# Designing a minibinder for a DUF3467 domain-containing protein

How does a small protein grip a surface that mixes exposed backbone, oily side chains and charges? That is the problem posed by this DUF3467 domain-containing protein from Alphaproteobacteria, and the starting point is a 75-residue minibinder. Every structure here is modeled and every effect on binding is predicted, not measured.

Target: MKRKTHPVVDKAEVSIDFPDKFYMGSFARGSTFEAKSEDDGLFIRLTRPGDDKRTAEFHLHHHLLADILAEWAKSLSESEPMEKTHRETLLDALTKVKAQLQRKA

Starting binder: SEEAERRRVRRVARRLRREYLRGVRELELPSPNYRAFTVPFTEDRAIFIVAYFNPETDTLSLDLFLAPTPEALAQ

Here is the predicted structure of the unmutated complex.
């Protein structure tokens, strides 16, 4: 079992049980990510480099992504306002995504 | 190669998703390194997940798709 002593700056942890292996991946500083638009969804890859290299890939289909965003918006409406620098960073990123979604073929 | 594996995993995930949506209860996995399961999401919906683990590269791949719950599909 992995001990959970993490810095204040948190990280992504992924675990899943297979018949002969329990996968556990933690991605923090020194880790890299990739995000890519695909036909049916958003692809995200997390990589922890070095001798104990680990990789996790996620394919989030568009309808699931939309529902996650809707649930997040609801949660935000019920929460204290987000810290200013986090809010501004997210707003900038979301504005760019919105612009691309509004583009016609 | 890495890209060929990604294509294979996506093809497997697409097949399993189709069978699940058709109500197939016992999904046939291509190998022990695949898992398919649902996680509850909302009232009638779940996240259908196909997971693949490559022990050669220590890579976990997850395909996450919004689907009806097994109970909803049985109706």
């Amino acid at each position: 079992m992995k001990r959970k002593t993490h810095p204040v700056v948190d990280k992504a942890e992924v675990s899943i049980d297979f018949p002969d292996k329990f996968y556990m991946g933690s991605f923090a500083r020194g880790s890299t990510f990739e995000a890519k638009s695909e036909d049916d969804g958003l692809f995200i890859r997390l990589t922890r480099p070095g001798d104990d290299k680990r990789t996790a890939e996620f394919h989030l289909h568009h309808h699931l992504l939309a529902d996650i965003l809707a649930e997040w918006a609801k949660s935000l409406s019920e929460s204290e306002p987000m810290e200013k620098t986090h809010r501004e960073t997210l707003l900038d990123a979301l504005t760019k995504v919105k612009a691309q979604l509004q583009r016609k073929a | 190669s890495e890209e060929a594996e990604r294509r294979r995993v996506r093809r497997v995930a697409r097949r399993l998703r189709r069978e699940y949506l058709r109500g197939v209860r016992e999904l046939e996995l291509p190998s022990p390194n695949y898992r398919a399961f649902t996680v509850p999401f909302t009232e009638d919906r779940a996240i259908f997940i196909v997971a693949y683990f490559n022990p050669e590269t220590d890579t976990l791949s997850l395909d996450l798709f919004l689907a009806p719950t097994p109970e909803a599909l049985a109706q």

The binder's third strand pairs with the target strand running from T55 to H61, its other strands reach neighboring side chains, and its first helix supplies salt bridges. Residues belong to the binder unless marked as the target's. Each variant is made from the running best and compared with it.

## E2V

Problem: What happens when a glutamate in the first helix becomes valine?

Solution: Predicted binding is about the same. E2 forms a salt bridge with target R45 but sits near the like charge of target E57. Valine makes no steady contact, so losing both attraction and repulsion may cancel out. E2 stays.

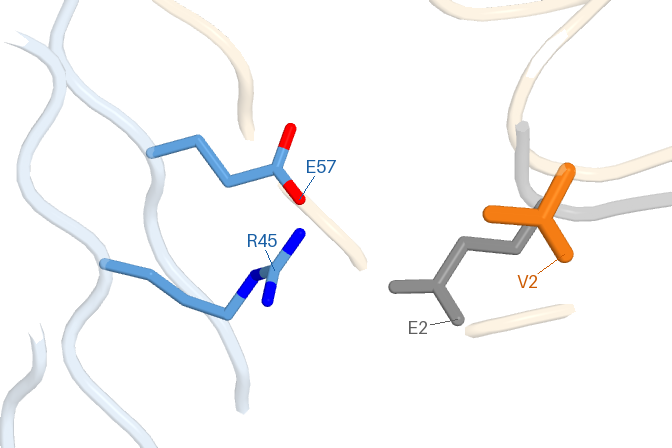
E2V, with the old side chain in gray, the new one in orange, and target R45 and E57 in blue. Here and below, any dashes link polar atoms that lie close in one sampled model; the description keeps to bonds found in a majority of the models.

## L64D

Problem: How does aspartate fare in place of this third-strand leucine?

Solution: The variant is a far poorer predicted binder and is dropped. L64 rests against target F58 and shares backbone hydrogen bonds with target H59 and H61. With aspartate, no reliable pose emerges, perhaps because burying a charge here is costly.

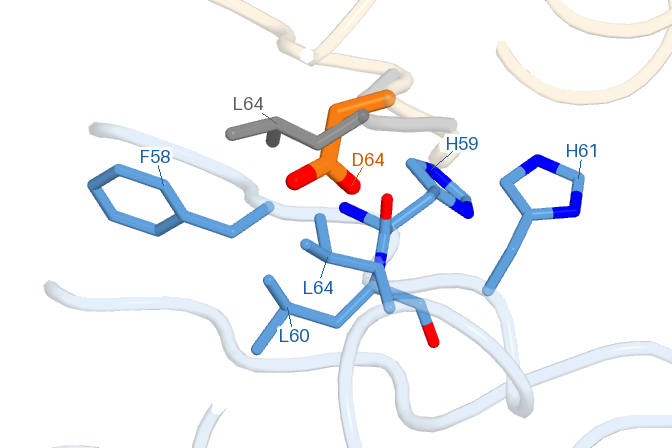
L64D laid onto the earlier pose, with target F58, H59, L60, H61 and L64.

## S61K

Problem: What does lysine do in place of a serine on the same strand?

Solution: The substitution is computed to be neutral. A hydrogen bond to target E57 becomes a salt bridge with some packing, while T59 loses its contact with that glutamate. The exchange seems even, and S61 stays.

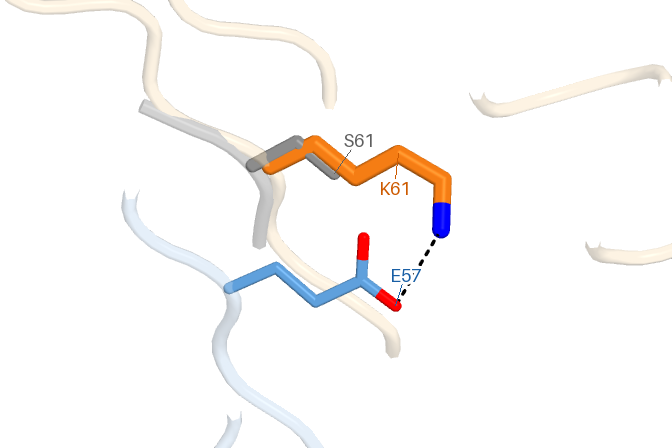
S61K beside target E57.

## Y34W

Problem: What follows when a first-strand tyrosine becomes tryptophan?

Solution: This variant is a better predicted binder and becomes the running best. Either ring only grazes target F18, so direct contact does not explain the result. The benefit may be indirect: N33 gains a hydrogen bond to target K21, and L60 reaches target V14.

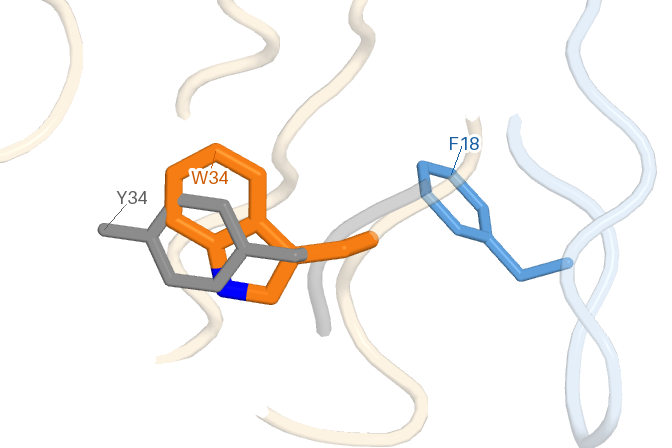
Y34W beside target F18.

## L64S

Problem: How does position 64 respond to small, uncharged serine?

Solution: L64S is predicted to destabilize the complex, so leucine stays. Serine still hydrogen-bonds to the backbone of target H59 and H61, but the backbone-to-backbone link with the latter disappears, as does packing between F65 and that histidine. Leucine's nonpolar bulk may help seat the strand.

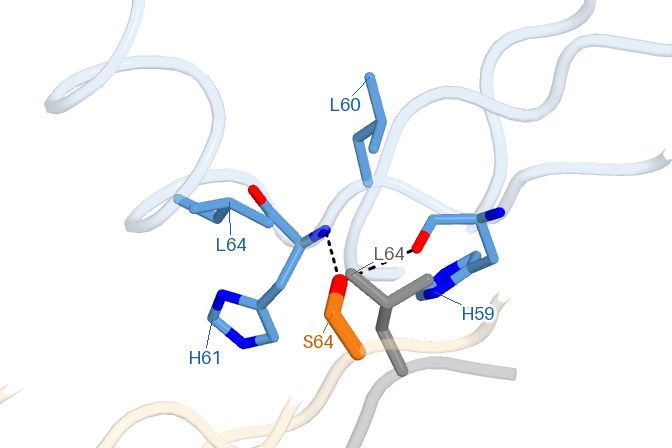
L64S with target H59, L60, H61 and L64, the old binder laid onto the new pose.

## F41W

Problem: What if a first-strand phenylalanine becomes tryptophan?

Solution: The substitution is computed to be favorable and joins Y34W in the running best. Phenylalanine lies against D67, I68 and E71 on a target helix. Tryptophan keeps the contact with target I68 and hydrogen-bonds to target D67. Its ring NH, a donor that phenylalanine lacks, plausibly explains the gain.

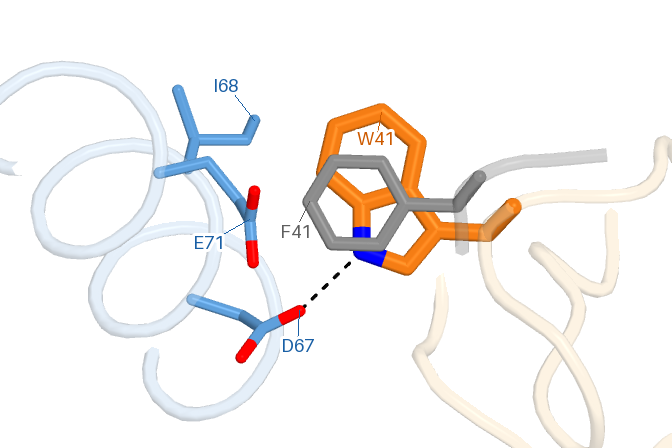
F41W with target D67, I68 and E71.

## L66H

Problem: How does histidine compare with leucine farther along the third strand?

Solution: It gives a poorer predicted binder and is not kept. L66 touches target H63, L64 and D67. Histidine retains the first two and hydrogen-bonds to target H63, but loses target D67, as does the W41 hydrogen bond. These losses may outweigh the gains, which include a salt bridge from R14 to target D40.

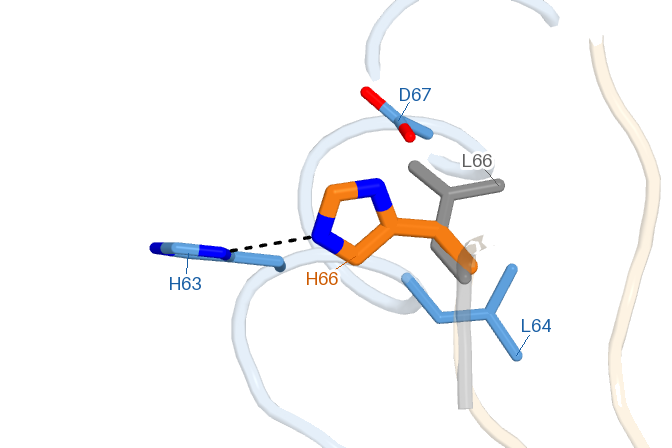
L66H with target H63, L64 and D67.

## R45K

Problem: Does it matter whether this second-strand residue is arginine or lysine?

Solution: Predicted binding hardly changes. Both form a salt bridge with target D67, suggesting that either positive group serves. The running best keeps arginine.

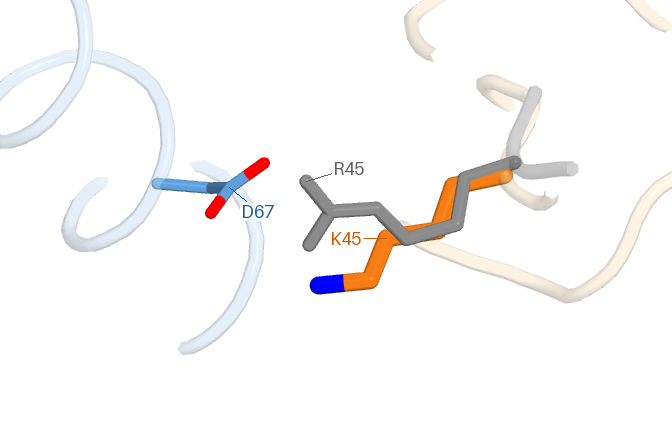
R45K beside target D67.

## L62D

Problem: What comes of placing aspartate in the middle of the third strand?

Solution: The substitution is computed to be strongly unfavorable and is discarded. L62 pairs with the backbone of target E57 and H59 and leans on target F58. The variant cannot be placed with confidence, probably because a carboxylate suits these oily surroundings poorly.

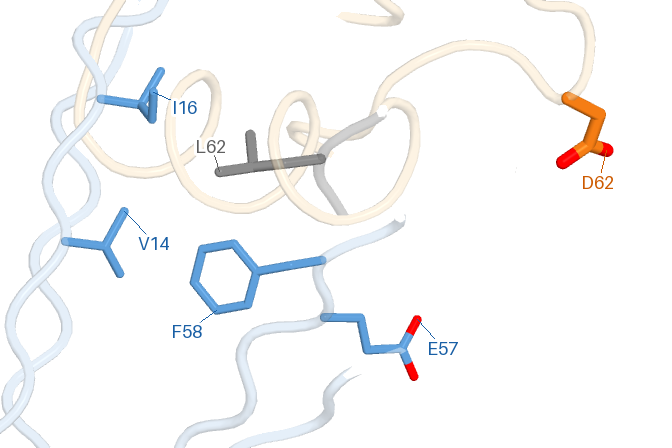
L62D laid onto the earlier pose, with target V14, I16, E57 and F58.

## L66Y

Problem: How does tyrosine fare at position 66?

Solution: It is predicted to destabilize the complex greatly, and leucine stays. Like histidine, tyrosine keeps target H63 and L64 but loses target D67. Polar rings may fit less well than leucine, though the contacts do not explain the size of the penalty.

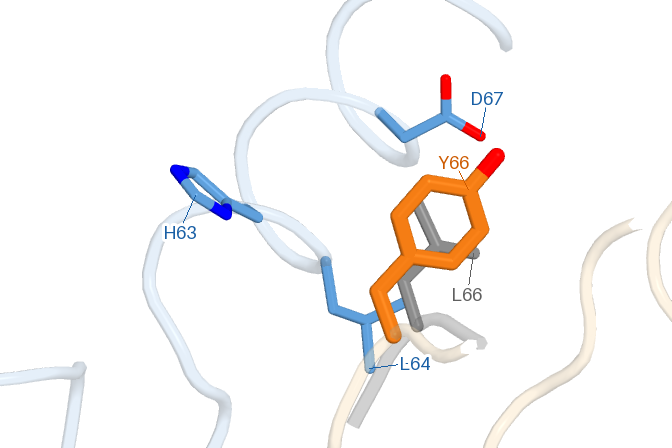
L66Y with target H63, L64 and D67.

## A51V

Problem: What happens when a second-strand alanine grows into valine?

Solution: The result is a poorer predicted binder, so A51 stays. Alanine sits against target F18, whereas valine merely brushes target I16. The hydrogen bonds from N33 to target K21 and from D63 to target H59 also vanish, suggesting that the added bulk shifts the sheet.

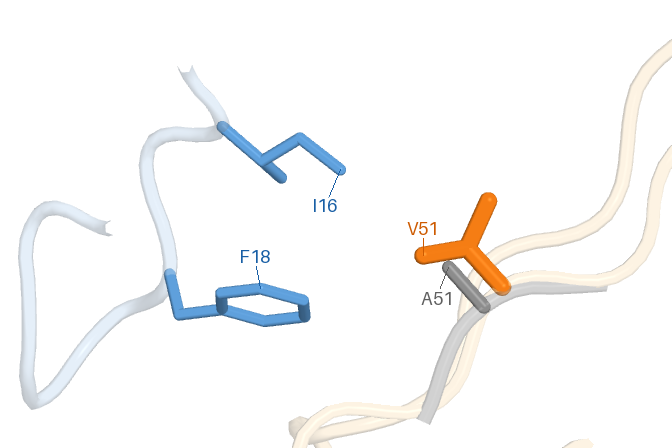
A51V with target I16 and F18.

## L62V

Problem: What is the effect of shortening leucine 62 to valine?

Solution: L62V is predicted to stabilize the complex and enters the running best. Valine preserves the backbone pairing and the contact with target F58. Elsewhere, W41, T42 and R45 all engage target E71, although R17 and S61 lose hydrogen bonds. A compact, nonpolar residue that favors strands may let the binder settle more closely.

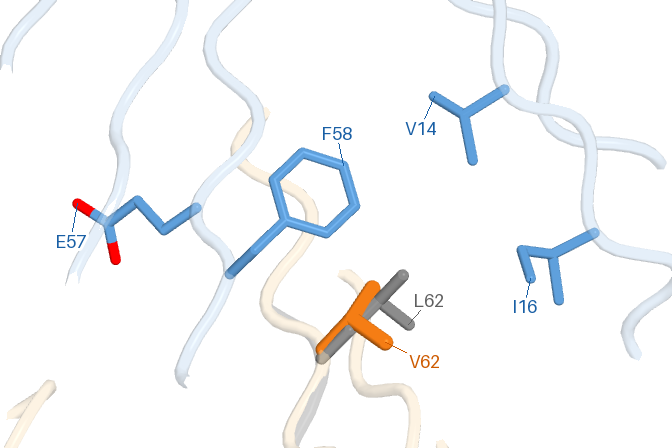
L62V with target V14, I16, E57 and F58.

## V62R

Problem: What if that valine becomes arginine?

Solution: The variant is a far poorer predicted binder, and valine stays. In place of strand pairing and contact with target F58, there is no dependable pose. Arginine's length and charge may both be hard to accommodate.

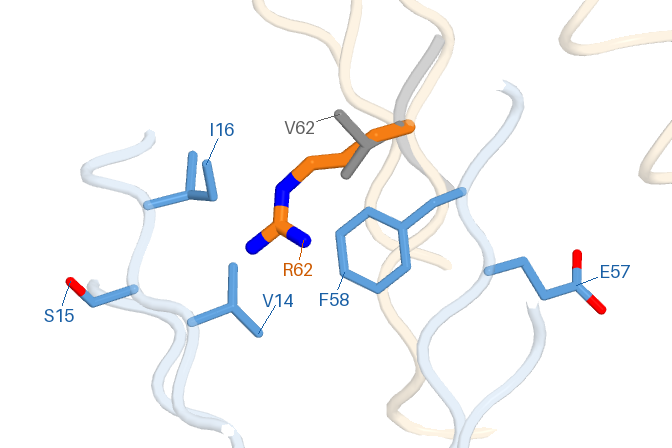
V62R laid onto the earlier pose, with target V14, S15, I16, E57 and F58.

## N33Y

Problem: How does tyrosine compare with asparagine in a binder loop?

Solution: The substitution is computed to be unfavorable and is left behind. N33 hydrogen-bonds to target K21, while tyrosine only skims target F18 and D20. A specific polar contact appears to be traded for very little packing.

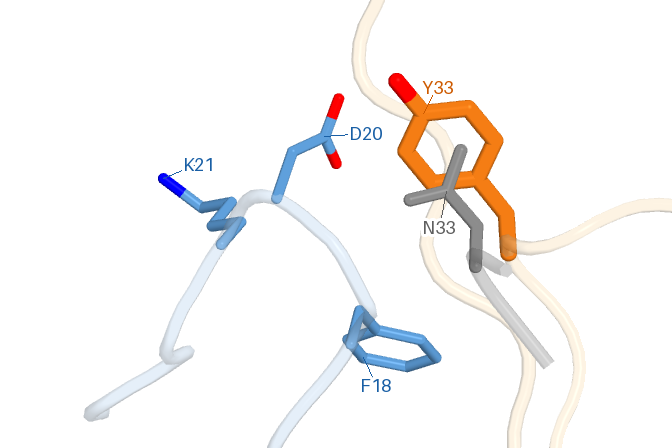
N33Y with target F18, D20 and K21.

## L60N

Problem: What does similarly sized asparagine do in place of this third-strand leucine?

Solution: It is predicted to destabilize the complex severely, so L60 stays. Leucine nestles among target V14, I16, F18, Y23 and A56 while its backbone pairs with target T55 and E57. Asparagine yields no convincing pose, likely because its amide cannot replace that hydrophobic packing.

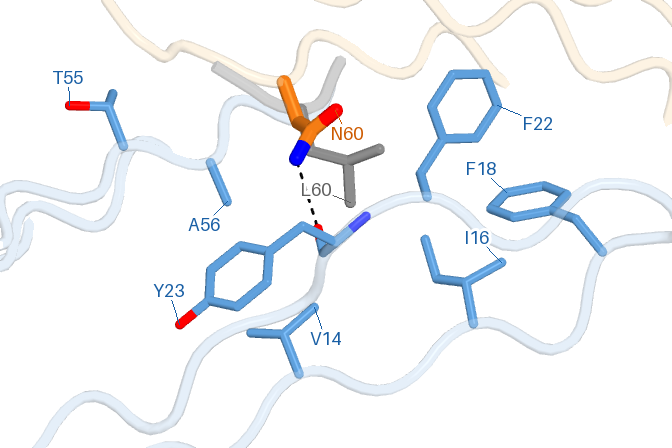
L60N with target V14, I16, F18, F22, Y23, T55 and A56.

## V62W

Problem: How does position 62 respond to tryptophan?

Solution: The variant is a much poorer predicted binder and is not kept. Tryptophan preserves the backbone pairing and contact with target F58, and even adds target I16. However, W41 and T42 lose their packing with target E71, so the large ring may displace other parts of the interface.

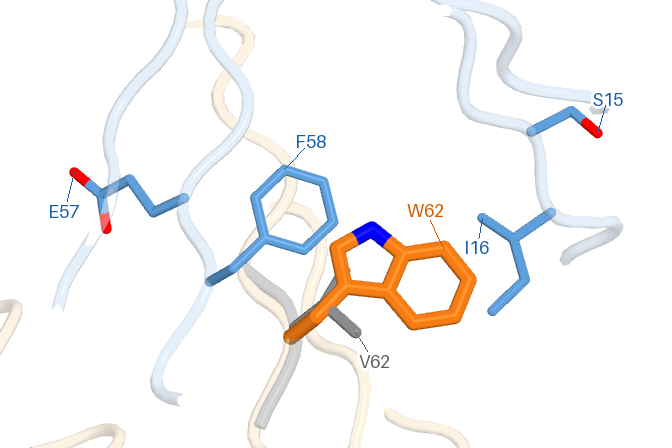
V62W with target S15, I16, E57 and F58.

## What this target wants

The overall best carries Y34W, F41W and L62V, and is a far better predicted binder than the starting design.

Final binder: SEEAERRRVRRVARRLRREYLRGVRELELPSPNWRAFTVPWTEDRAIFIVAYFNPETDTLSVDLFLAPTPEALAQ

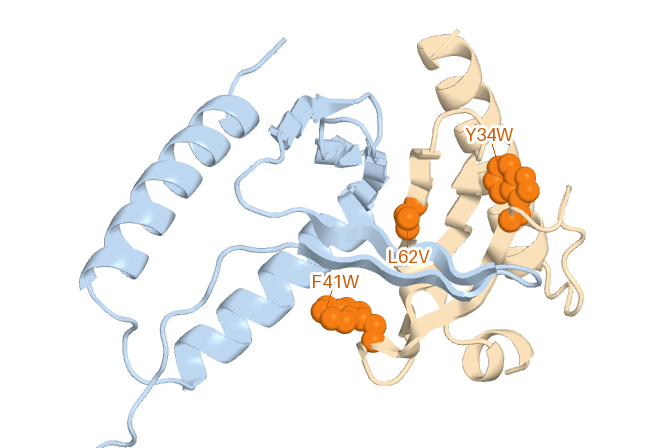
The final complex, with the target in pale blue, the binder in pale orange, and W34, W41 and V62 as orange spheres.

The predictions favor a binder strand paired with target T55 through H61 and lined with nonpolar side chains: leucine at 60, 64 and 66, and compact valine at 62. They favor tryptophan at 41, where it can both pack and donate a hydrogen bond, and at 34, for less evident reasons. Alanine is preferred to valine at 51, and hydrogen-bonding asparagine to tyrosine at 33, while the substitutions tried at 2, 45 and 61 make little difference.

The predictions argue against polar replacements at 60 and 64, charge or great bulk at 62, and polar rings at 66. Along this strand, a nonpolar side chain of fitting size appears to matter more than an added contact.